Mutations in an antibody Fv modelled against a DUF59 domain-containing protein

The target, a DUF59 domain-containing protein from a Candidatus Woesearchaeota archaeon: MISKKELIEIFEDVIDPEINIDIWTMGLIYDYKIEKDRVWIKMTFTTPTCPFGPELIEEIKSKVLNKGLEFCDIDITFEPPWKPSEDLKEMLGIVD

The starting Fv, numbered sequentially along each chain: VH: EVQLQQSGTVLARPGASVKMSCEASGYDSTYQWIHWVKQRPGQGLEWIGAIDMKYGGTSYIQKFKGKAKLTAVTSTTSVYMELSSLTNEDSAVYYCTLFLFKHMEGYWGQGTLVTVSA VL: EIVLTQSPVTLSVTPGDSVSLSCRASRDVYIYLHWFQQTSHESPRLLIKYISQSSSGIPSRFSGSGSGTDFTLSINSVETEDFGMYFCQQLINLPYTFGGGTKLEIK

The predicted pose of the binder on its target:
Amino acid sequence: MISKKELIEIFEDVIDPEINIDIWTMGLIYDYKIEKDRVWIKMTFTTPTCPFGPELIEEIKSKVLNKGLEFCDIDITFEPPWKPSEDLKEMLGIVD
Amino acid sequence: EVQLQQSGTVLARPGASVKMSCEASGYDSTYQWIHWVKQRPGQGLEWIGAIDMKYGGTSYIQKFKGKAKLTAVTSTTSVYMELSSLTNEDSAVYYCTLFLFKHMEGYWGQGTLVTVSA
Amino acid sequence: EIVLTQSPVTLSVTPGDSVSLSCRASRDVYIYLHWFQQTSHESPRLLIKYISQSSSGIPSRFSGSGSGTDFTLSINSVETEDFGMYFCQQLINLPYTFGGGTKLEIK
Repeated sequence: MISKKELIEIFEDVIDPEINIDIWTMGLIYDYKIEKDRVWIKMTFTTPTCPFGPELIEEIKSKVLNKGLEFCDIDITFEPPWKPSEDLKEMLGIVD
Repeated sequence: EVQLQQSGTVLARPGASVKMSCEASGYDSTYQWIHWVKQRPGQGLEWIGAIDMKYGGTSYIQKFKGKAKLTAVTSTTSVYMELSSLTNEDSAVYYCTLFLFKHMEGYWGQGTLVTVSA
Repeated sequence: EIVLTQSPVTLSVTPGDSVSLSCRASRDVYIYLHWFQQTSHESPRLLIKYISQSSSGIPSRFSGSGSGTDFTLSINSVETEDFGMYFCQQLINLPYTFGGGTKLEIK
């Protein structure tokens, strides 16, 4: 069984290649559930047509399954649409 | 150029075990899973499981847990599938495949024929 | 596990006909739906990736469409080399299941 801390560390190790910031800090992970032999992840991308989406999902699955879990279930959603947090906007130098 | 080279035809008796190989070359990617697929004569494709070539993590469909065992040798680009307790139902062609997500391209080995006969 | 249901099971056509093959998923597979062709006794080959993108070297007569749970492979003006088996596969969640296949055969 993976711990909450271990799962978050995996998310912090997965870098969005467009922005060069990890998917946890970016707020791309909307929800997750940890069970004995599996993890469920509800996540999004910065746009519905993100060209790096398949590669990011494969990286997440690889890292989770290599912790000894049998399943890593991913649900992709764009409801709500992703928006950067105020902290992320400061990190990126974005001014509304 | 990506190549998946599989080991040759195997003839086995019921109850035995067989081990087949898949050697992958010609690609450069960090997170590569080799997938294994079964096809009985005249039938469809059945996903068995997959193994991470670098870290050795595995995933199996429930039907093949305990039947198939996937291993990788980190010093080479080879992965192996062992099938145990063979029956006539295990007579099939077994493919290894890989999908390079970076290039969005899929590749298949030539297949390994396993024949189980009394 | 995600079930992919392909129809029809067999499709008999004359070269020059245009056809559509269906794949229906038991849940949303987003863009992670691919089509494979298997002609003769050879290994399957990737035909269409991510619903609608042609794999390298695939003739333009092959196209894919669909979204959510309903997907279609279209062949415009079937040629004699196109007869064989067609499979869909999802790669959103393990296990990465295949559909049962559609056999395209000469009438």

All structures and outcomes described here were computed, and none was measured in an experiment.

1. The first round introduced light p.Tyr30Ile in CDR-L1, where the tyrosine only grazed target Ile76. The variant ranked far worse than the starting design, which remained the running best. It could not be placed reliably on the target, and so marginal an original contact did not explain the size of the drop.

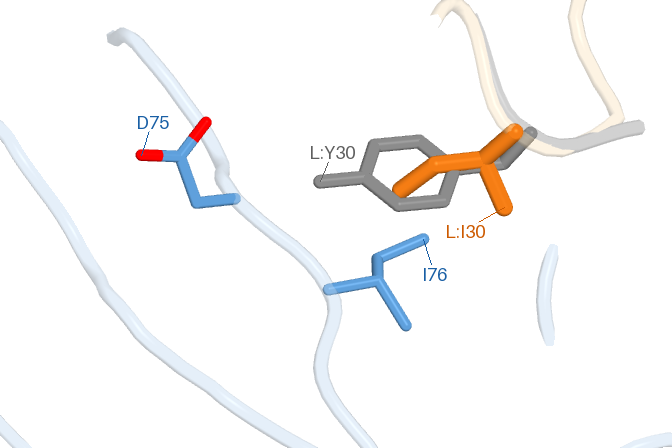
Light p.Tyr30Ile laid onto the earlier pose near target Asp75 and Ile76, with the old side chain gray, the new one orange and target residues blue. Throughout, dashed lines are the polar contacts of just the one model drawn; the text goes by what most predictions agree on, which may be fewer bonds.

2. Light p.Tyr96Arg replaced a CDR-L3 tyrosine that made scant contact with Glu58, on a target helix. The modelled interaction became far stronger, and this variant became the running best. The arginine formed a salt bridge with Glu58, while heavy Trp33 gained contact with target Lys61 and light Leu91 with target Pro54. A long, positive side chain probably suited the acidic glutamate much better than a neutral ring had.

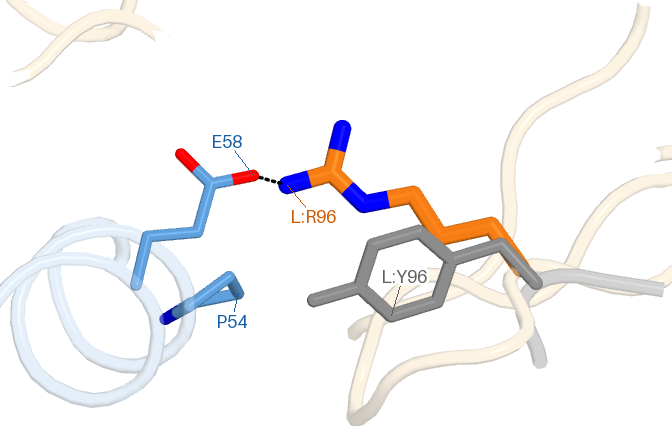
Light p.Tyr96Arg with target Pro54 and Glu58, the old binder laid onto the new pose.

3. Light p.Ile31Leu + p.Tyr50His + p.Leu94Lys altered all three light-chain CDRs. Ile31 had rested against target Thr49, Tyr50 had lain against target Pro51 and hydrogen-bonded to its backbone, and Leu94 had touched target Lys61. The combination ranked far worse and was dropped. No dependable binding mode emerged. Histidine may have been too short for the backbone bond, or the new lysine repelled by Lys61, but the effects could not be separated.

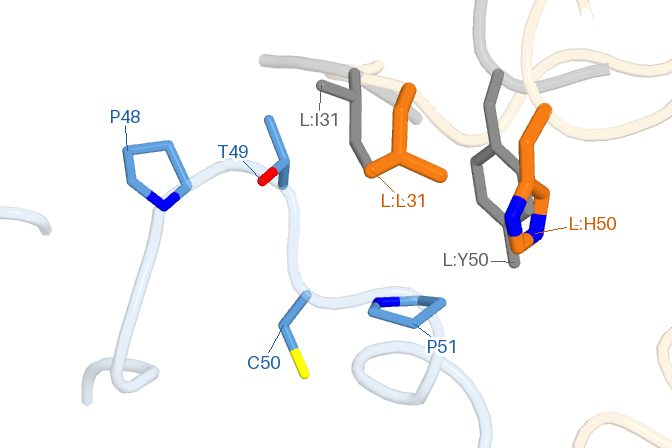
Light p.Ile31Leu + p.Tyr50His beside target Pro48, Thr49, Cys50 and Pro51.

4. In CDR-L1, light p.Tyr32Leu changed a residue that lay against target Phe45, Cys50 and Pro54 and hydrogen-bonded to the Cys50 backbone. A weaker binder was expected, so the tyrosine stayed. Leucine kept only the Pro54 contact, and the pose shifted: the heavy chain gained contacts with target Leu65 and Asn66 but lost its hydrogen bonds to Glu58 and the Trp33 contact with Lys61. The tyrosine's ring and hydroxyl had apparently anchored the Fv on the target loop.

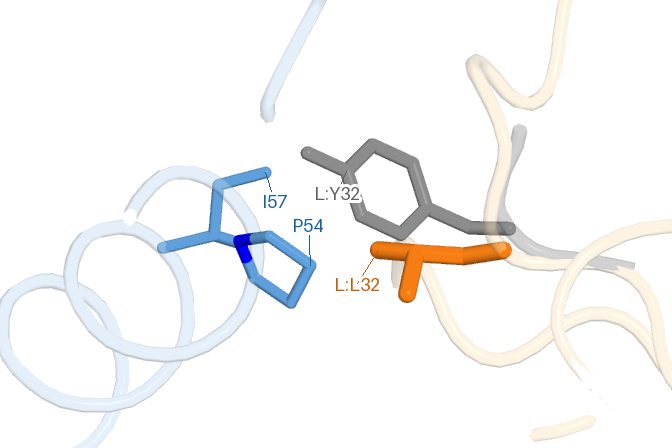
Light p.Tyr32Leu with target Pro54 and Ile57, the old binder laid onto the new pose.

5. Light p.Tyr30Ile was tried again, now with light Arg96 present and the tyrosine resting on target Phe78. It ranked far worse than the running best and was discarded. Isoleucine touched target Pro48, Ile76 and Phe78, and light Asn93 gained a hydrogen bond to target Lys61. However, heavy Trp33 and His35 lost hydrogen bonds to target Ser62 and Glu58 respectively, and heavy Met104 left target Pro51. The branched side chain may have fitted locally at the expense of the heavy chain's seating.

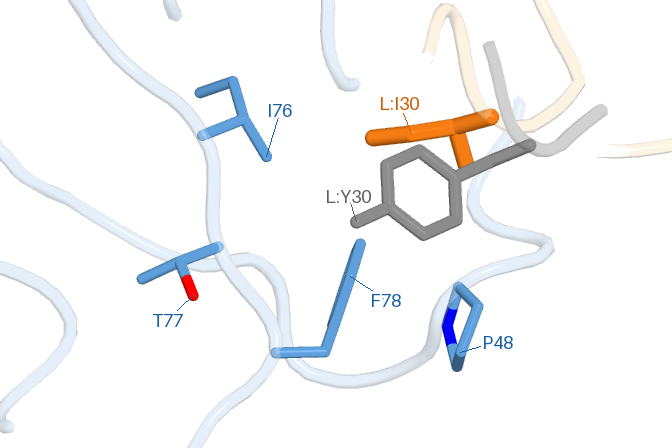
Light p.Tyr30Ile among target Pro48, Ile76, Thr77 and Phe78.

6. This round combined heavy p.Gly57Arg + p.Phe101Tyr with light p.Tyr32Lys. Heavy Gly57 (CDR-H2) had brushed target Leu65, heavy Phe101 (CDR-H3) had covered target Pro54 and Glu55, and light Tyr32 had held target Phe45, Cys50 and Pro54. The modelled interaction was far weaker, and none of the mutations was kept. The complex had no well-defined arrangement. Given round 4, losing light Tyr32 plausibly contributed, although its share was unknown.

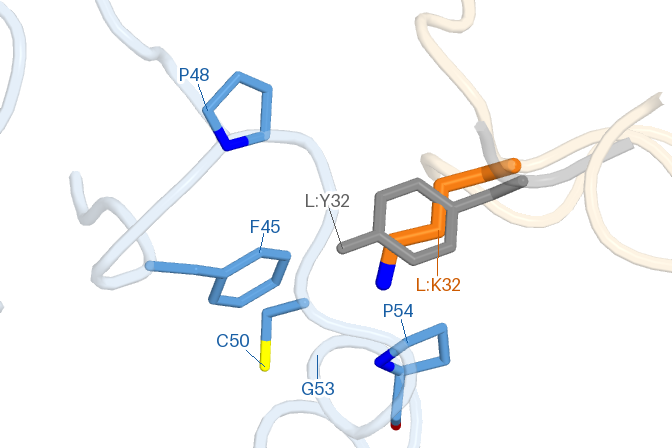
Light p.Tyr32Lys laid onto the earlier pose near target Phe45, Pro48, Cys50, Gly53 and Pro54.

7. Light p.Tyr30Met + p.Tyr32Trp + p.Ile92Trp replaced the residues meeting target Phe78, the patch around Cys50, and Ile76, respectively. The variant was expected to be a far weaker binder and was set aside. Its placement was too uncertain to assign contacts. The tryptophans may have crowded the surface, and the tyrosine hydroxyl at light position 32 was gone, but no single cause was isolated.

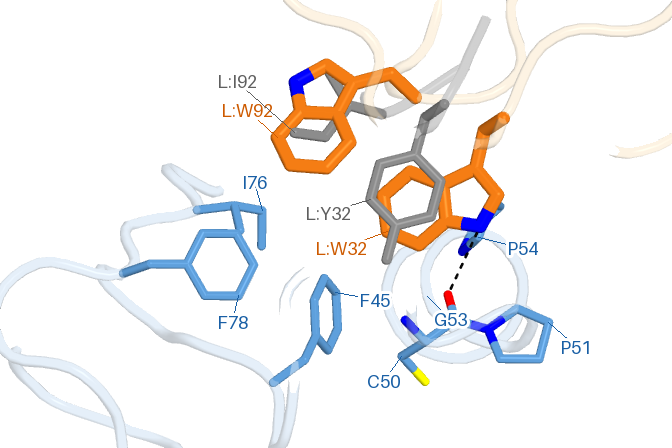
Light p.Tyr32Trp + p.Ile92Trp with target Phe45, Cys50, Pro51, Gly53, Pro54, Ile76 and Phe78.

8. Heavy p.Tyr55Asp exchanged a CDR-H2 ring lying across the target's helical Ser62 and Asn66. It ranked worse, leaving the running best unchanged. Aspartate hydrogen-bonded to both residues, and heavy Phe101 and light Ile92 gained contacts with target Phe52 and Phe45, but heavy Trp33 lost its bond to Ser62. Exposed hydrogen bonds, which compete with water, perhaps could not replace the ring's broad coverage.

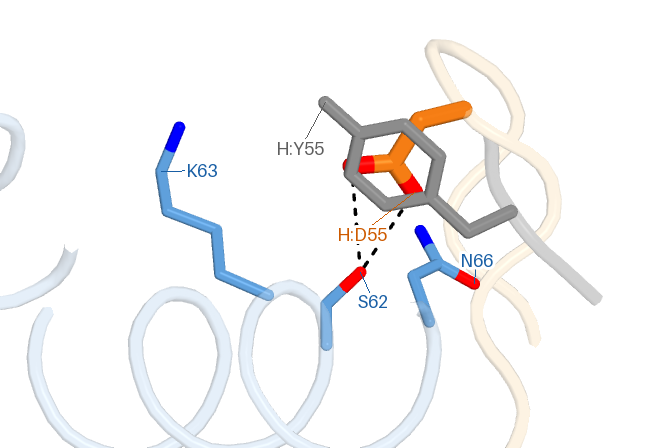
Heavy p.Tyr55Asp beside target Ser62, Lys63 and Asn66.

9. Heavy p.Gly57Thr added a side chain where glycine had scarcely reached target Leu65. The modelled interaction was essentially unchanged, and glycine was retained. Threonine touched target Ser62 and Leu65, and heavy Tyr55 reached target Lys63, while heavy Trp33 lost target Lys61 and heavy His35 its bond to Glu58. Gains and losses seemed to cancel.

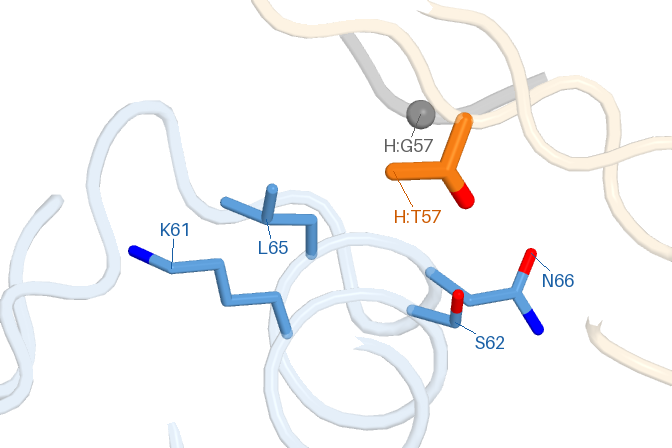
Heavy p.Gly57Thr near target Lys61, Ser62, Leu65 and Asn66.

10. In CDR-H2, heavy p.Asp52Leu replaced an aspartate that sat against target Ser62 and hydrogen-bonded to it. Predicted binding was far weaker, so the aspartate stayed. No credible complex was obtained. Leucine resembles aspartate in shape but cannot accept a hydrogen bond, suggesting that the serine hydroxyl needed a polar partner here.

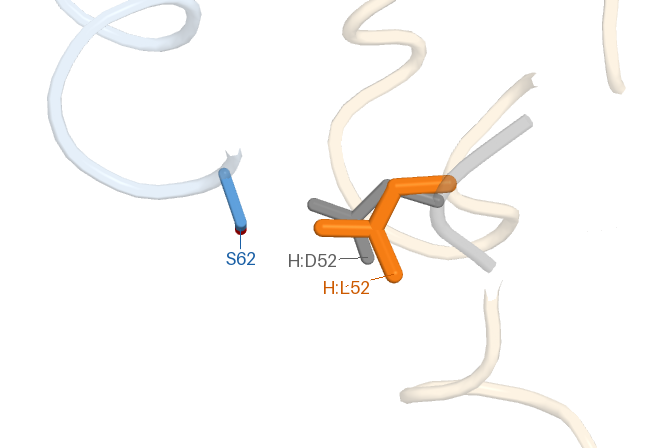
Heavy p.Asp52Leu next to target Ser62.

11. Light p.Leu94Met altered the CDR-L3 residue resting against target Lys61. The variant ranked better and took over as the running best. Methionine kept that contact, while heavy Trp33 gained target Leu65 and lost its hydrogen bond to Ser62. A longer, flexible nonpolar side chain may have fitted the lysine's hydrocarbon stem better, though the contacts alone did not settle this.

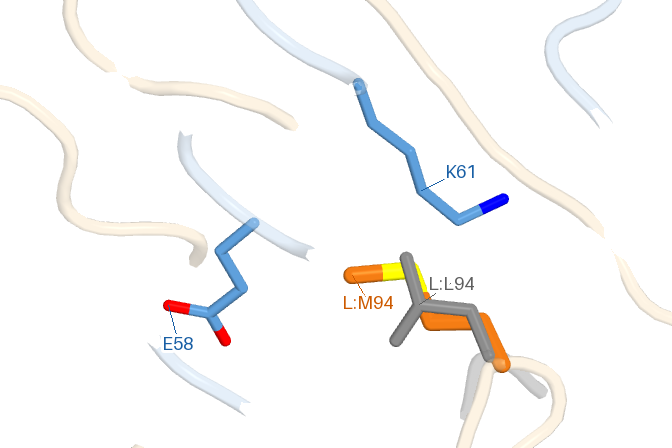
Light p.Leu94Met with target Glu58 and Lys61.

12. Heavy p.Phe101Lys put a positive charge in place of the CDR-H3 ring covering target Pro54 and Glu55. The modelled interaction weakened greatly, and the mutation was not carried forward. Lysine touched Glu55 without forming a salt bridge and lost Pro54, while heavy Met104 came away from target Pro51 and Phe52. Heavy Trp33 traded its packing against target Ser62 for a hydrogen bond. Despite the nearby acid, this site appeared to favor nonpolar cover.

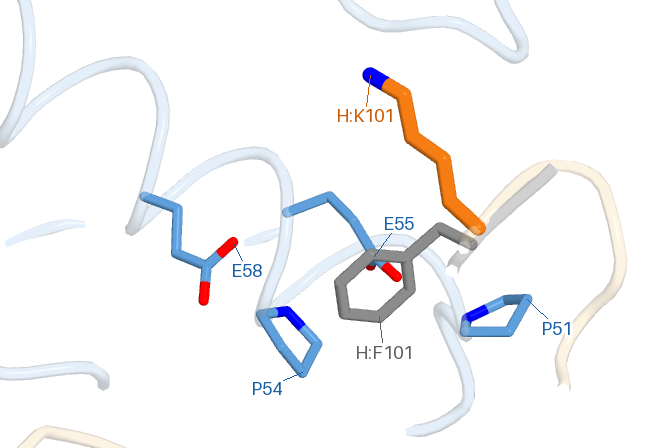
Heavy p.Phe101Lys near target Pro51, Pro54, Glu55 and Glu58.

13. Heavy p.Tyr31Asp was combined with light p.Ile92Leu + p.Met94Phe. Heavy Tyr31 (CDR-H1) had touched target Glu59 and Lys63, light Ile92 had met target Ile76, and light Met94 target Lys61. This variant was expected to be a stronger binder and became the running best. The aspartate made no lasting contact, leucine kept Ile76, and phenylalanine spanned target Glu58 and Lys61. Glu58 also gained a hydrogen bond from the heavy Trp33 backbone and packing from light Arg96, although light Leu91 left target Pro54. Closer enclosure of Glu58 may have helped, but no mutation could be credited individually.

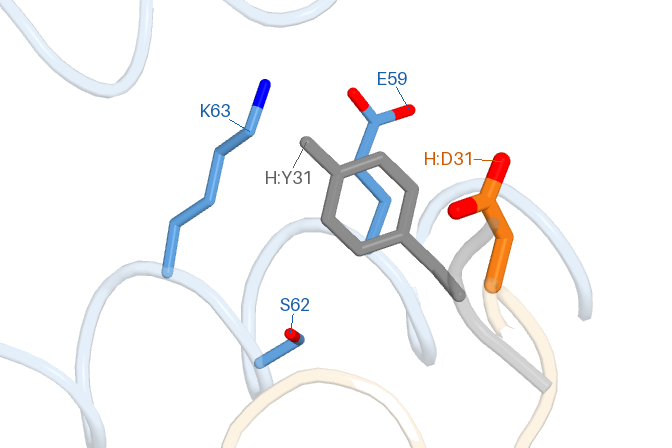
Heavy p.Tyr31Asp near target Glu59, Ser62 and Lys63.

14. Heavy p.Gln32Arg + p.Asp52Trp + p.Tyr55Arg changed a CDR-H1 glutamine that grazed target Glu58, the aspartate bonded to target Ser62, and the tyrosine over Ser62 and Asn66. The set ranked worse and was not adopted. Heavy Arg32 found no stable partner, Trp52 lay against Ser62 and Asn66, and Arg55 touched and hydrogen-bonded to Asn66. The hydrogen bonds from heavy position 52 to Ser62 and from the heavy Trp33 backbone to Glu58 disappeared, losses that may together have outweighed the new contacts.

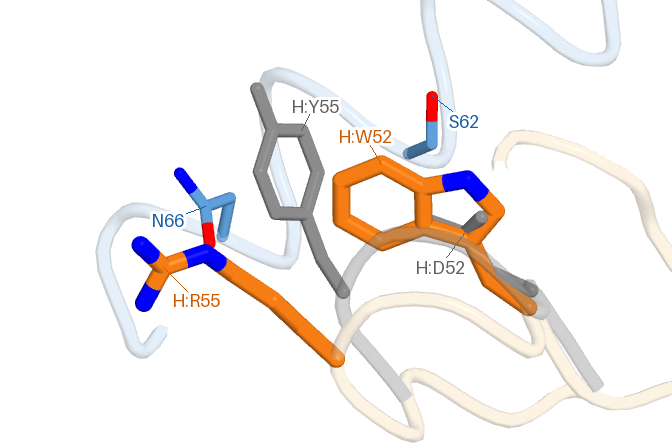
Heavy p.Asp52Trp + p.Tyr55Arg against target Ser62 and Asn66.

15. Heavy p.Asp52Phe was joined by light p.Phe94Met + p.Arg96Ala. Heavy Asp52 had bonded to target Ser62, light Phe94 had covered target Glu58 and Lys61, and light Arg96 had paired with Glu58 and hydrogen-bonded to the target's Pro54 backbone. The variant ranked far worse and was rejected. It yielded no trustworthy pose. Methionine had been acceptable in round 11, so removal of the salt bridge and the Ser62 bond was the likelier, though unproven, cause.

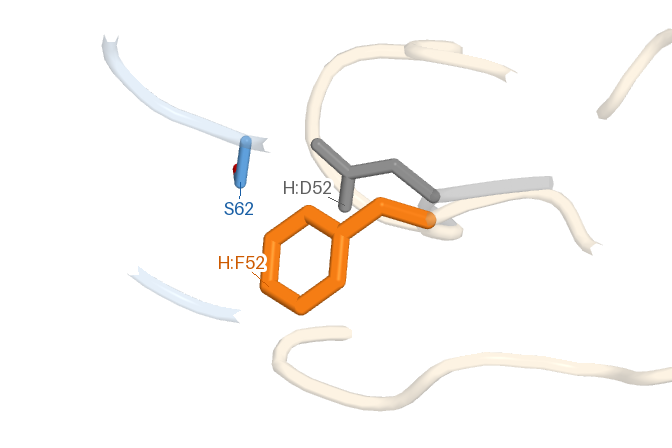
Heavy p.Asp52Phe laid onto the earlier pose beside target Ser62.

The best design overall came from round 13 and carried heavy p.Tyr31Asp with light p.Ile92Leu + p.Leu94Phe + p.Tyr96Arg. It ranked far better than the start, and its interface was predicted with confidence.

Its sequence was: VH: EVQLQQSGTVLARPGASVKMSCEASGYDSTDQWIHWVKQRPGQGLEWIGAIDMKYGGTSYIQKFKGKAKLTAVTSTTSVYMELSSLTNEDSAVYYCTLFLFKHMEGYWGQGTLVTVSA VL: EIVLTQSPVTLSVTPGDSVSLSCRASRDVYIYLHWFQQTSHESPRLLIKYISQSSSGIPSRFSGSGSGTDFTLSINSVETEDFGMYFCQQLLNFPRTFGGGTKLEIK

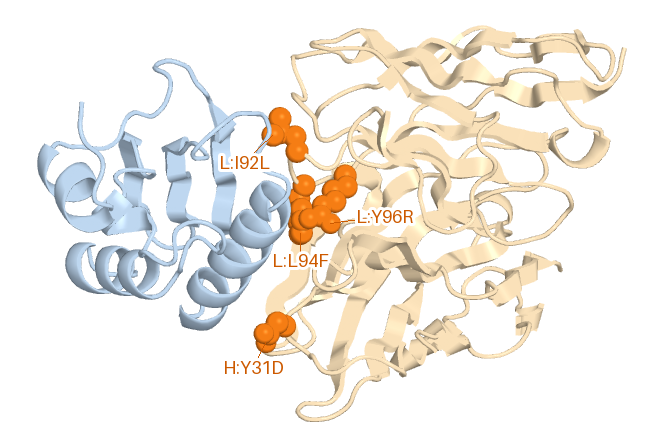
The whole final complex, with the target pale blue, the binder pale orange and side chains differing from the start as orange spheres.

On the target's helical face, the predictions favored arginine at light 96 to pair with Glu58, supported by hydrogen bonds from heavy Trp33 and His35. They favored a sizeable nonpolar residue at light 94 against target Lys61, a small hydrogen-bond acceptor at heavy 52 for Ser62, and aromatic rings at heavy 55, over Ser62 and Asn66, and heavy 101, over Pro54 and Glu55.

On the target's loops, the predictions favored tyrosine at light 30, against Pro48 and Phe78, and at light 32, where it combined packing with a bond to the Cys50 backbone. Light Tyr50 and heavy Met104 covered target Pro51, while light Leu92 and Asn93 met the strand at Ile76 and Ile74, although none of these was tested alone. The changes to avoid were aliphatic replacements for light Tyr30 or Tyr32, charged replacements for heavy Tyr55 or Phe101, and hydrophobic residues at heavy 52. Added local contacts brought no predicted benefit when the hydrogen bonds between the heavy chain and target Glu58 were lost in exchange.